Minibinder substitutions against a Sphingobium DUF3168 protein

The binder covers a stretch of β-strands and neighbouring loops on its target, a DUF3168 domain-containing protein from Sphingobium. The strands present aromatic and aliphatic side chains alongside polar ones, and the loops carry several acidic residues. The binder is a helical miniprotein of 66 residues.

Target sequence: MLETALVTRLADLAPQLYPGRAPTDYDTPAVIYNRLSTQMEDDLDGVGDMGWVVMQIDVYDPSYLAAKELAQDIRDHLAIWDDEQVHSVTFVNETDMVDETTEATLYRVMMTFLFFAAI

Starting binder sequence: MTEEERKERKIRNITKAFEIALEILEQQAAELKANGEYTEAAYEKLLNQAISVPEDMIEKVKKVLQ

The predicted pose of the binder on its target:
Amino acid sequence: MLETALVTRLADLAPQLYPGRAPTDYDTPAVIYNRLSTQMEDDLDGVGDMGWVVMQIDVYDPSYLAAKELAQDIRDHLAIWDDEQVHSVTFVNETDMVDETTEATLYRVMMTFLFFAAI
Amino acid sequence: MTEEERKERKIRNITKAFEIALEILEQQAAELKANGEYTEAAYEKLLNQAISVPEDMIEKVKKVLQ
């Protein structure tokens, strides 16, 4: 499953890695991932277990520099991913945001990636 | 599968990834307009990203052909 592979791939970079949203008592830096869409790829060999997956990966941290540095490390680790589970990863876009829903400022670096992977 | 067939499949998949990435960027631009956050700076950032996607594709194709 792509999500399991993603967690394994990023384990050394992102000890606080969560699907969907962080738990209430999370620590920073926190990395949140969401599958936004999946499209099956038809294949001439008749096996339809590959697909195109759009994944959003967000980095949250009180330090803007720390969030940007972790986002860069994630991009670098994913850019060279090429194995039996994940054939390629394409970086699409990165957007920086400030989350002020609490009294402390929290920076959010939102990245969009396109995976060609076993689904 | 032959090495030539493997290279051809990789290039085809890189090309499709490029097409899909540009579609995603177009959708993000539409969302920016819909949310009322459209500015000259936001548009310039999206344009720069659209330019960088082809460059990344070219680098990946070069590695396959090496």
């Amino acid at each position: 499953m792509l999500e399991t592979a993603l967690v394994t791939r990023l384990a050394d970079l992102a000890p606080q890695l969560y699907p969907g949203r962080a738990p209430t008592d999370y620590d920073t830096p926190a990395v949140i991932y969401n599958r936004l869409s999946t499209q099956m790829e038809d294949d001439l060999d008749g096996v339809g277990d590959m697909g195109w997956v759009v994944m959003q990966i967000d980095v949250y941290d009180p330090s803007y520099l720390a969030a940007k540095e972790l986002a860069q490390d994630i991009r670098d680790h994913l850019a060279i991913w090429d194995d039996e589970q994940v054939h390629s990863v394409t970086f699409v876009n990165e957007t920086d945001m400030v989350d002020e829903t609490t009294e402390a400022t929290l920076y959010r670096v939102m990245m969009t990636f396109l995976f060609f992977a076993a689904i | 599968m032959t090495e030539e067939e493997r290279k051809e499949r990789k290039i085809r998949n890189i090309t499709k990834a490029f097409e899909i990435a540009l579609e995603i960027l177009e959708q993000q631009a539409a969302e920016l307009k819909a949310n009322g956050e459209y500015t000259e700076a936001a548009y310039e950032k999206l344009l720069n990203q659209a330019i960088s996607v082809p460059e990344d594709m070219i680098e990946k194709v070069k590695k396959v052909l090496q």

Binder helix 1 lies across target F116, W52, L114, V54 and V92, while helix 2 makes hydrogen bonds to the target backbone. All structures and binding effects here are computed, and none is measured. Each mutant is built on and compared with the reference, the best design so far, which is initially the starting binder. Substitutions are always in the binder.

Mutant 1. Q49W replaces a helix 2 glutamine that only grazes target F91, V92 and N93. Predicted binding is essentially unchanged, and the reference stays. The tryptophan rests against target F91, N93 and E94, but the extra contact brings no evident benefit.

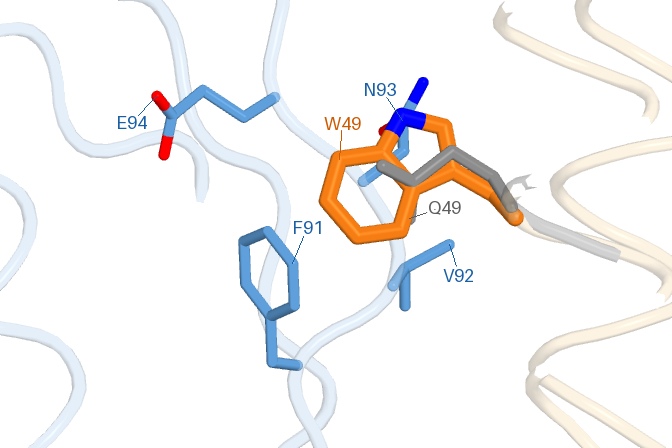
Q49W beside target F91, V92, N93 and E94, with the old side chain gray, the new one orange and target residues blue. These views use one predicted model apiece and draw its polar contacts as dashes; the discussion ignores those that don't recur across predictions.

Mutant 2. L25P changes a helix 1 leucine that sits against target V92 and N93. Predicted affinity is much lower, and the mutant cannot be placed reliably on the target. Proline lacks the backbone NH that a helix uses for hydrogen bonding, so it probably distorts helix 1 as well as removing the leucine's packing.

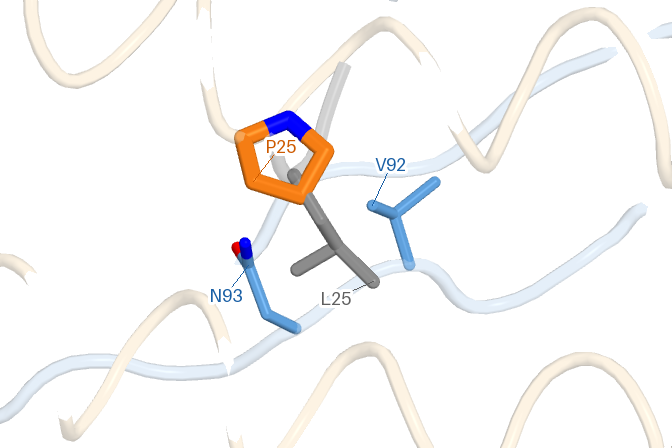
L25P with target V92 and N93.

Mutant 3. A17L enlarges a helix 1 alanine in contact with target W52. The mutant is predicted to bind far worse, and its position on the target is uncertain. The helix likely passes so close to the tryptophan that a methyl group fits where a leucine cannot.

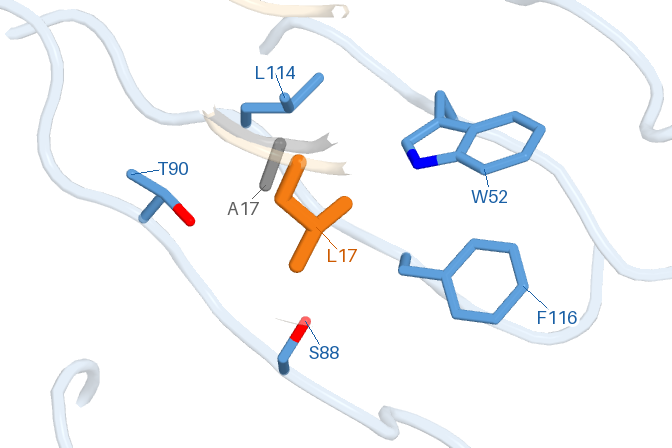
A17L among target W52, S88, T90, L114 and F116.

Mutant 4. L25Y puts an aromatic ring in place of the leucine touching target V92 and N93. Predicted binding is reduced, so L25 stays. No dependable bound structure is available to inspect, but tyrosine may be too long and rigid for the space that leucine fills.

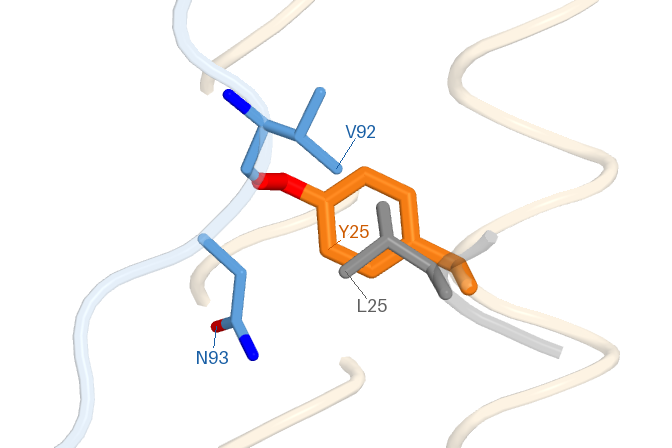
L25Y next to target V92 and N93.

Mutant 5. Q28N shortens the helix 1 glutamine that lies against target N93 and hydrogen-bonds to N93 and T112. Predicted affinity is lower, and the binding geometry is unresolved. Asparagine keeps the amide but is one methylene shorter, which plausibly leaves it out of reach of those partners.

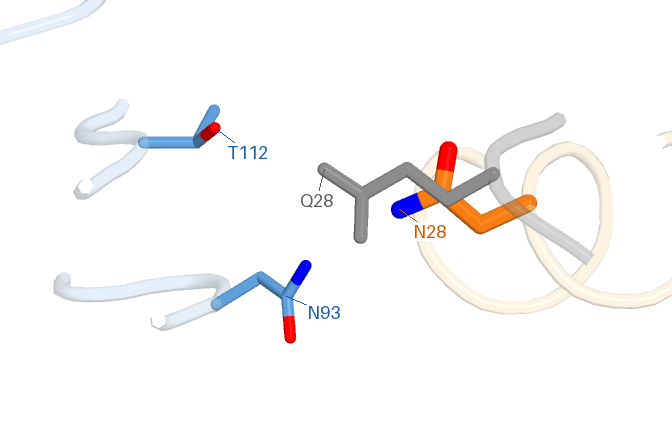
Q28N with target N93 and T112.

Mutant 6. I20L moves the branch point of a helix 1 side chain resting on target W52 and L114. There is no appreciable change in predicted binding, and the reference keeps I20. Leucine meets the same target residues, suggesting that either aliphatic shape serves this hydrophobic patch.

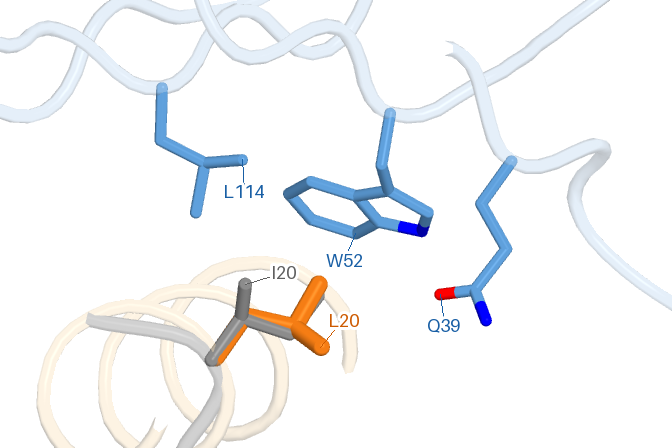
I20L near target Q39, W52 and L114.

Mutant 7. R6K alters an arginine early in helix 1 that has no persistent contact with the target. Predicted affinity stays about level, and the substitution is not kept. The lysine also lacks a stable partner. Elsewhere, binder R12 gains a salt bridge to target D43, with no apparent net effect.

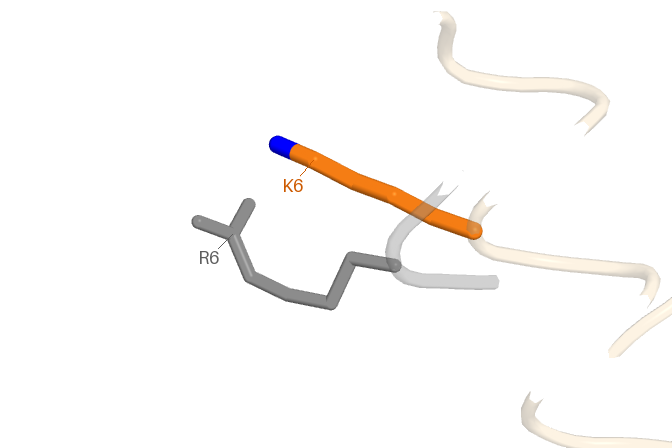
R6K, with no target residue near enough to be drawn.

Mutant 8. K60L replaces the helix 2 lysine that hydrogen-bonds to the backbone of target V89. This mutant is predicted to bind worse and has no well-defined placement. Leucine's side chain cannot donate that bond, but the lost charge or a newly exposed hydrophobic group could equally be responsible.

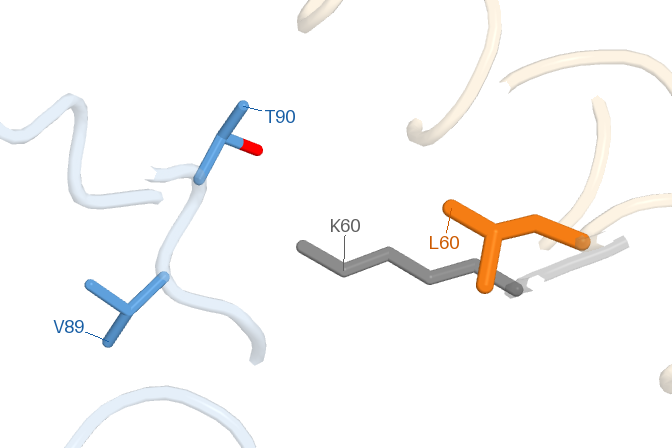
K60L beside target V89 and T90.

Mutant 9. N13I exchanges a helix 1 asparagine lying against target F116 for isoleucine. Predicted binding is improved, and this mutant becomes the reference. I13 keeps the F116 contact, and binder R9 gains a hydrogen bond to target H87. A compact hydrocarbon side chain probably suits the phenyl ring better than an amide, which is costly to shield from water.

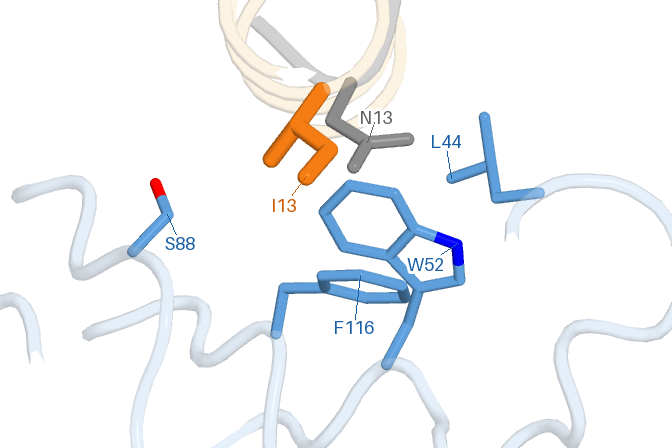
N13I among target L44, W52, S88 and F116.

Mutant 10. I24L, on the N13I background, changes a helix 1 isoleucine touching target V54 and V92. Predicted binding is about the same, so I24 remains. Leucine covers the same valines, and hydrophobic character seems to matter more than branching, as at binder position 20.

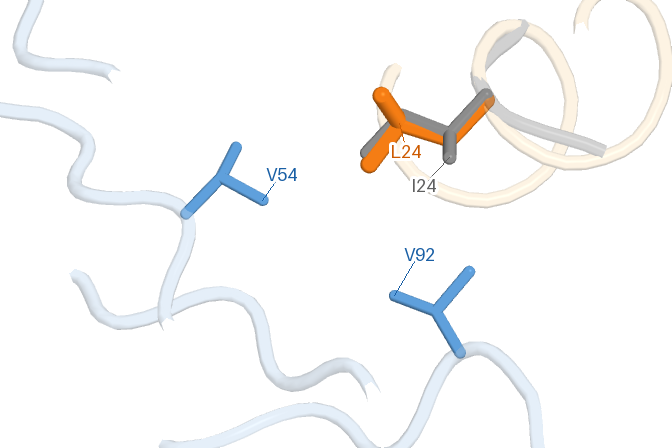
I24L with target V54 and V92.

Mutant 11. R9H replaces the helix 1 arginine that forms a salt bridge with target D45 and a hydrogen bond to target H87. Predicted affinity hardly moves, and the reference holds. The histidine instead leans on target L44, as binder K16 now does too. This packing may offset the lost polar contacts.

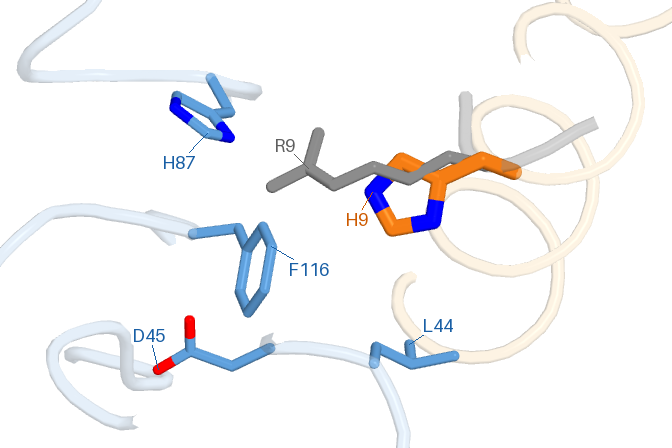
R9H near target L44, D45, H87 and F116.

Mutant 12. F18Q puts a polar amide in place of a helix 1 phenylalanine that rests on target T90. Predicted binding is greatly reduced, and no trustworthy bound arrangement emerges. Glutamine might be partly buried there without a hydrogen-bond partner, but there are no reliable contacts to confirm this.

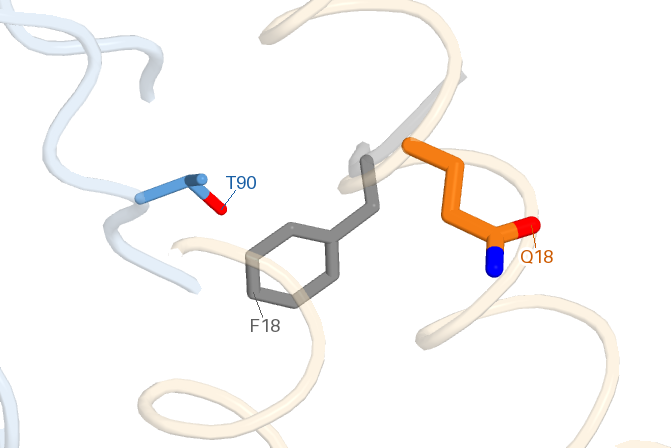
F18Q, overlaid on the reference's pose, beside target T90.

Mutant 13. I13W enlarges the isoleucine that contacts target F116. The mutant is predicted to bind worse, and I13 is retained. Tryptophan reaches target V47 and H87 as well as F116, while binder R9 loses its hydrogen bond to H87. The large ring likely crowds a site better matched to a medium-sized hydrophobic residue.

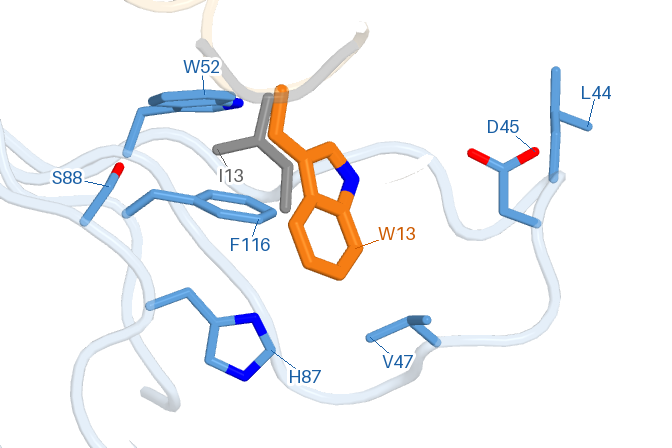
I13W with surrounding target residues, including V47, W52, H87 and F116.

Mutant 14. F18A trims the phenylalanine lying on target T90 to a methyl group. Predicted affinity is much higher, and N13I+F18A becomes the reference. Alanine has no lasting target contact, and binder K60 loses its hydrogen bond to the backbone of target V89, so the contacts do not explain the gain. One possibility is that a small residue lets helix 1 settle against the strands, which neither phenylalanine nor the long, polar glutamine would allow.

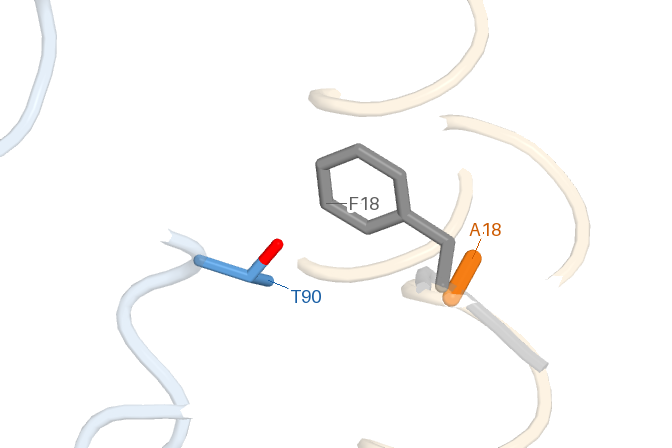
F18A beside target T90.

Mutant 15. L25N introduces an amide where leucine meets target V92 and N93. Predicted binding is reduced, and the leucine stays. The asparagine hydrogen-bonds to target N93 and the V92 backbone. Binder Q49 gives up its packing and hydrogen bond with target V92 for a bond to the backbone of target E94, and binder K60 regains its bond to target V89. These polar contacts apparently do not repay the loss of hydrophobic packing.

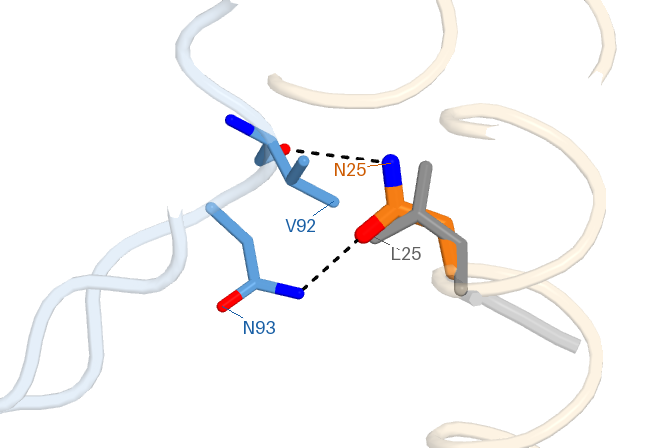
L25N with target V92 and N93.

Mutant 16. Q49D changes the helix 2 glutamine that, in the current reference, lies against target V92 and N93 and hydrogen-bonds to the V92 backbone. The mutant is predicted to bind better, making N13I+F18A+Q49D the reference. Aspartate touches and hydrogen-bonds to target N93, and binder K45 gains packing against target T95. A short acceptor seems well matched to the N93 amide, whereas tryptophan's bulk, tried on the starting binder, makes little difference.

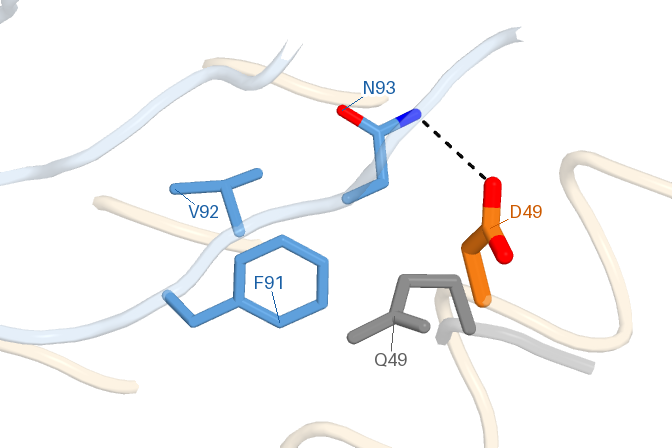
Q49D near target F91, V92 and N93.

Mutant 17. R9Y substitutes tyrosine for the arginine paired with target D45 and hydrogen-bonded to target H87. Predicted binding is effectively unchanged, and R9 stays. Tyrosine both hydrogen-bonds to H87 and lies against it, which may compensate for the missing salt bridge.

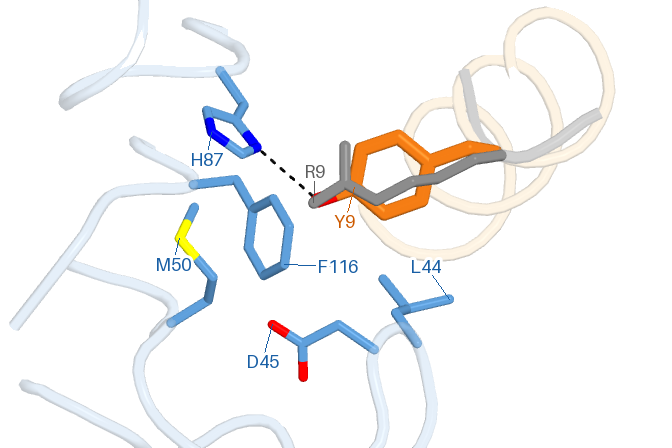
R9Y among target L44, D45, M50, H87 and F116.

The best design in the series is N13I+F18A+Q49D. It is predicted to bind far better than the starting binder, and its interface is modelled with confidence.

Final binder sequence: MTEEERKERKIRIITKAAEIALEILEQQAAELKANGEYTEAAYEKLLNDAISVPEDMIEKVKKVLQ

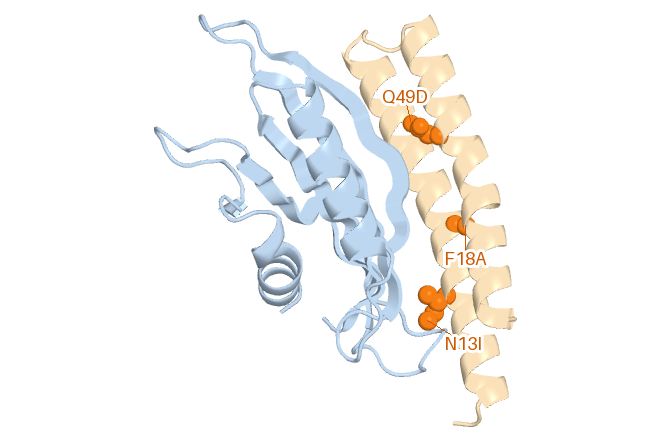
The whole final complex, with the target pale blue, the binder pale orange and the side chains of N13I+F18A+Q49D as orange spheres.

Against this target, the predictions favor a helix with a closely fitted aliphatic face. Binder I13 covers target F116, I20 covers target W52 and L114, I24 covers target V54 and V92, and L25 meets target V92 and N93. Leucine serves about equally at binder positions 20 and 24. Between these, alanine is favored at position 17, against target W52, and at position 18, near target T90. Binder A21 also contacts target V92, though it is not varied.

Around this face, the predictions favor polar groups of suitable reach: binder Q28 for target N93 and T112, and binder D49 for target N93. Binder K16 pairs with target E41, and binder K45 bonds to target T95 and the E94 backbone, although neither lysine is tested by substitution. Position 9 accepts arginine, histidine or tyrosine, and position 6 accepts arginine or lysine. Lysine is preferred to leucine at position 60 in the starting binder, even though its backbone bond is absent from the final complex.

The predictions argue against leucine at position 17, glutamine or phenylalanine at 18, asparagine or tryptophan at 13, a shortened amide at 28, and proline, tyrosine or asparagine at 25. Matching side-chain size and polarity to each site appears to count for more than simply adding contacts.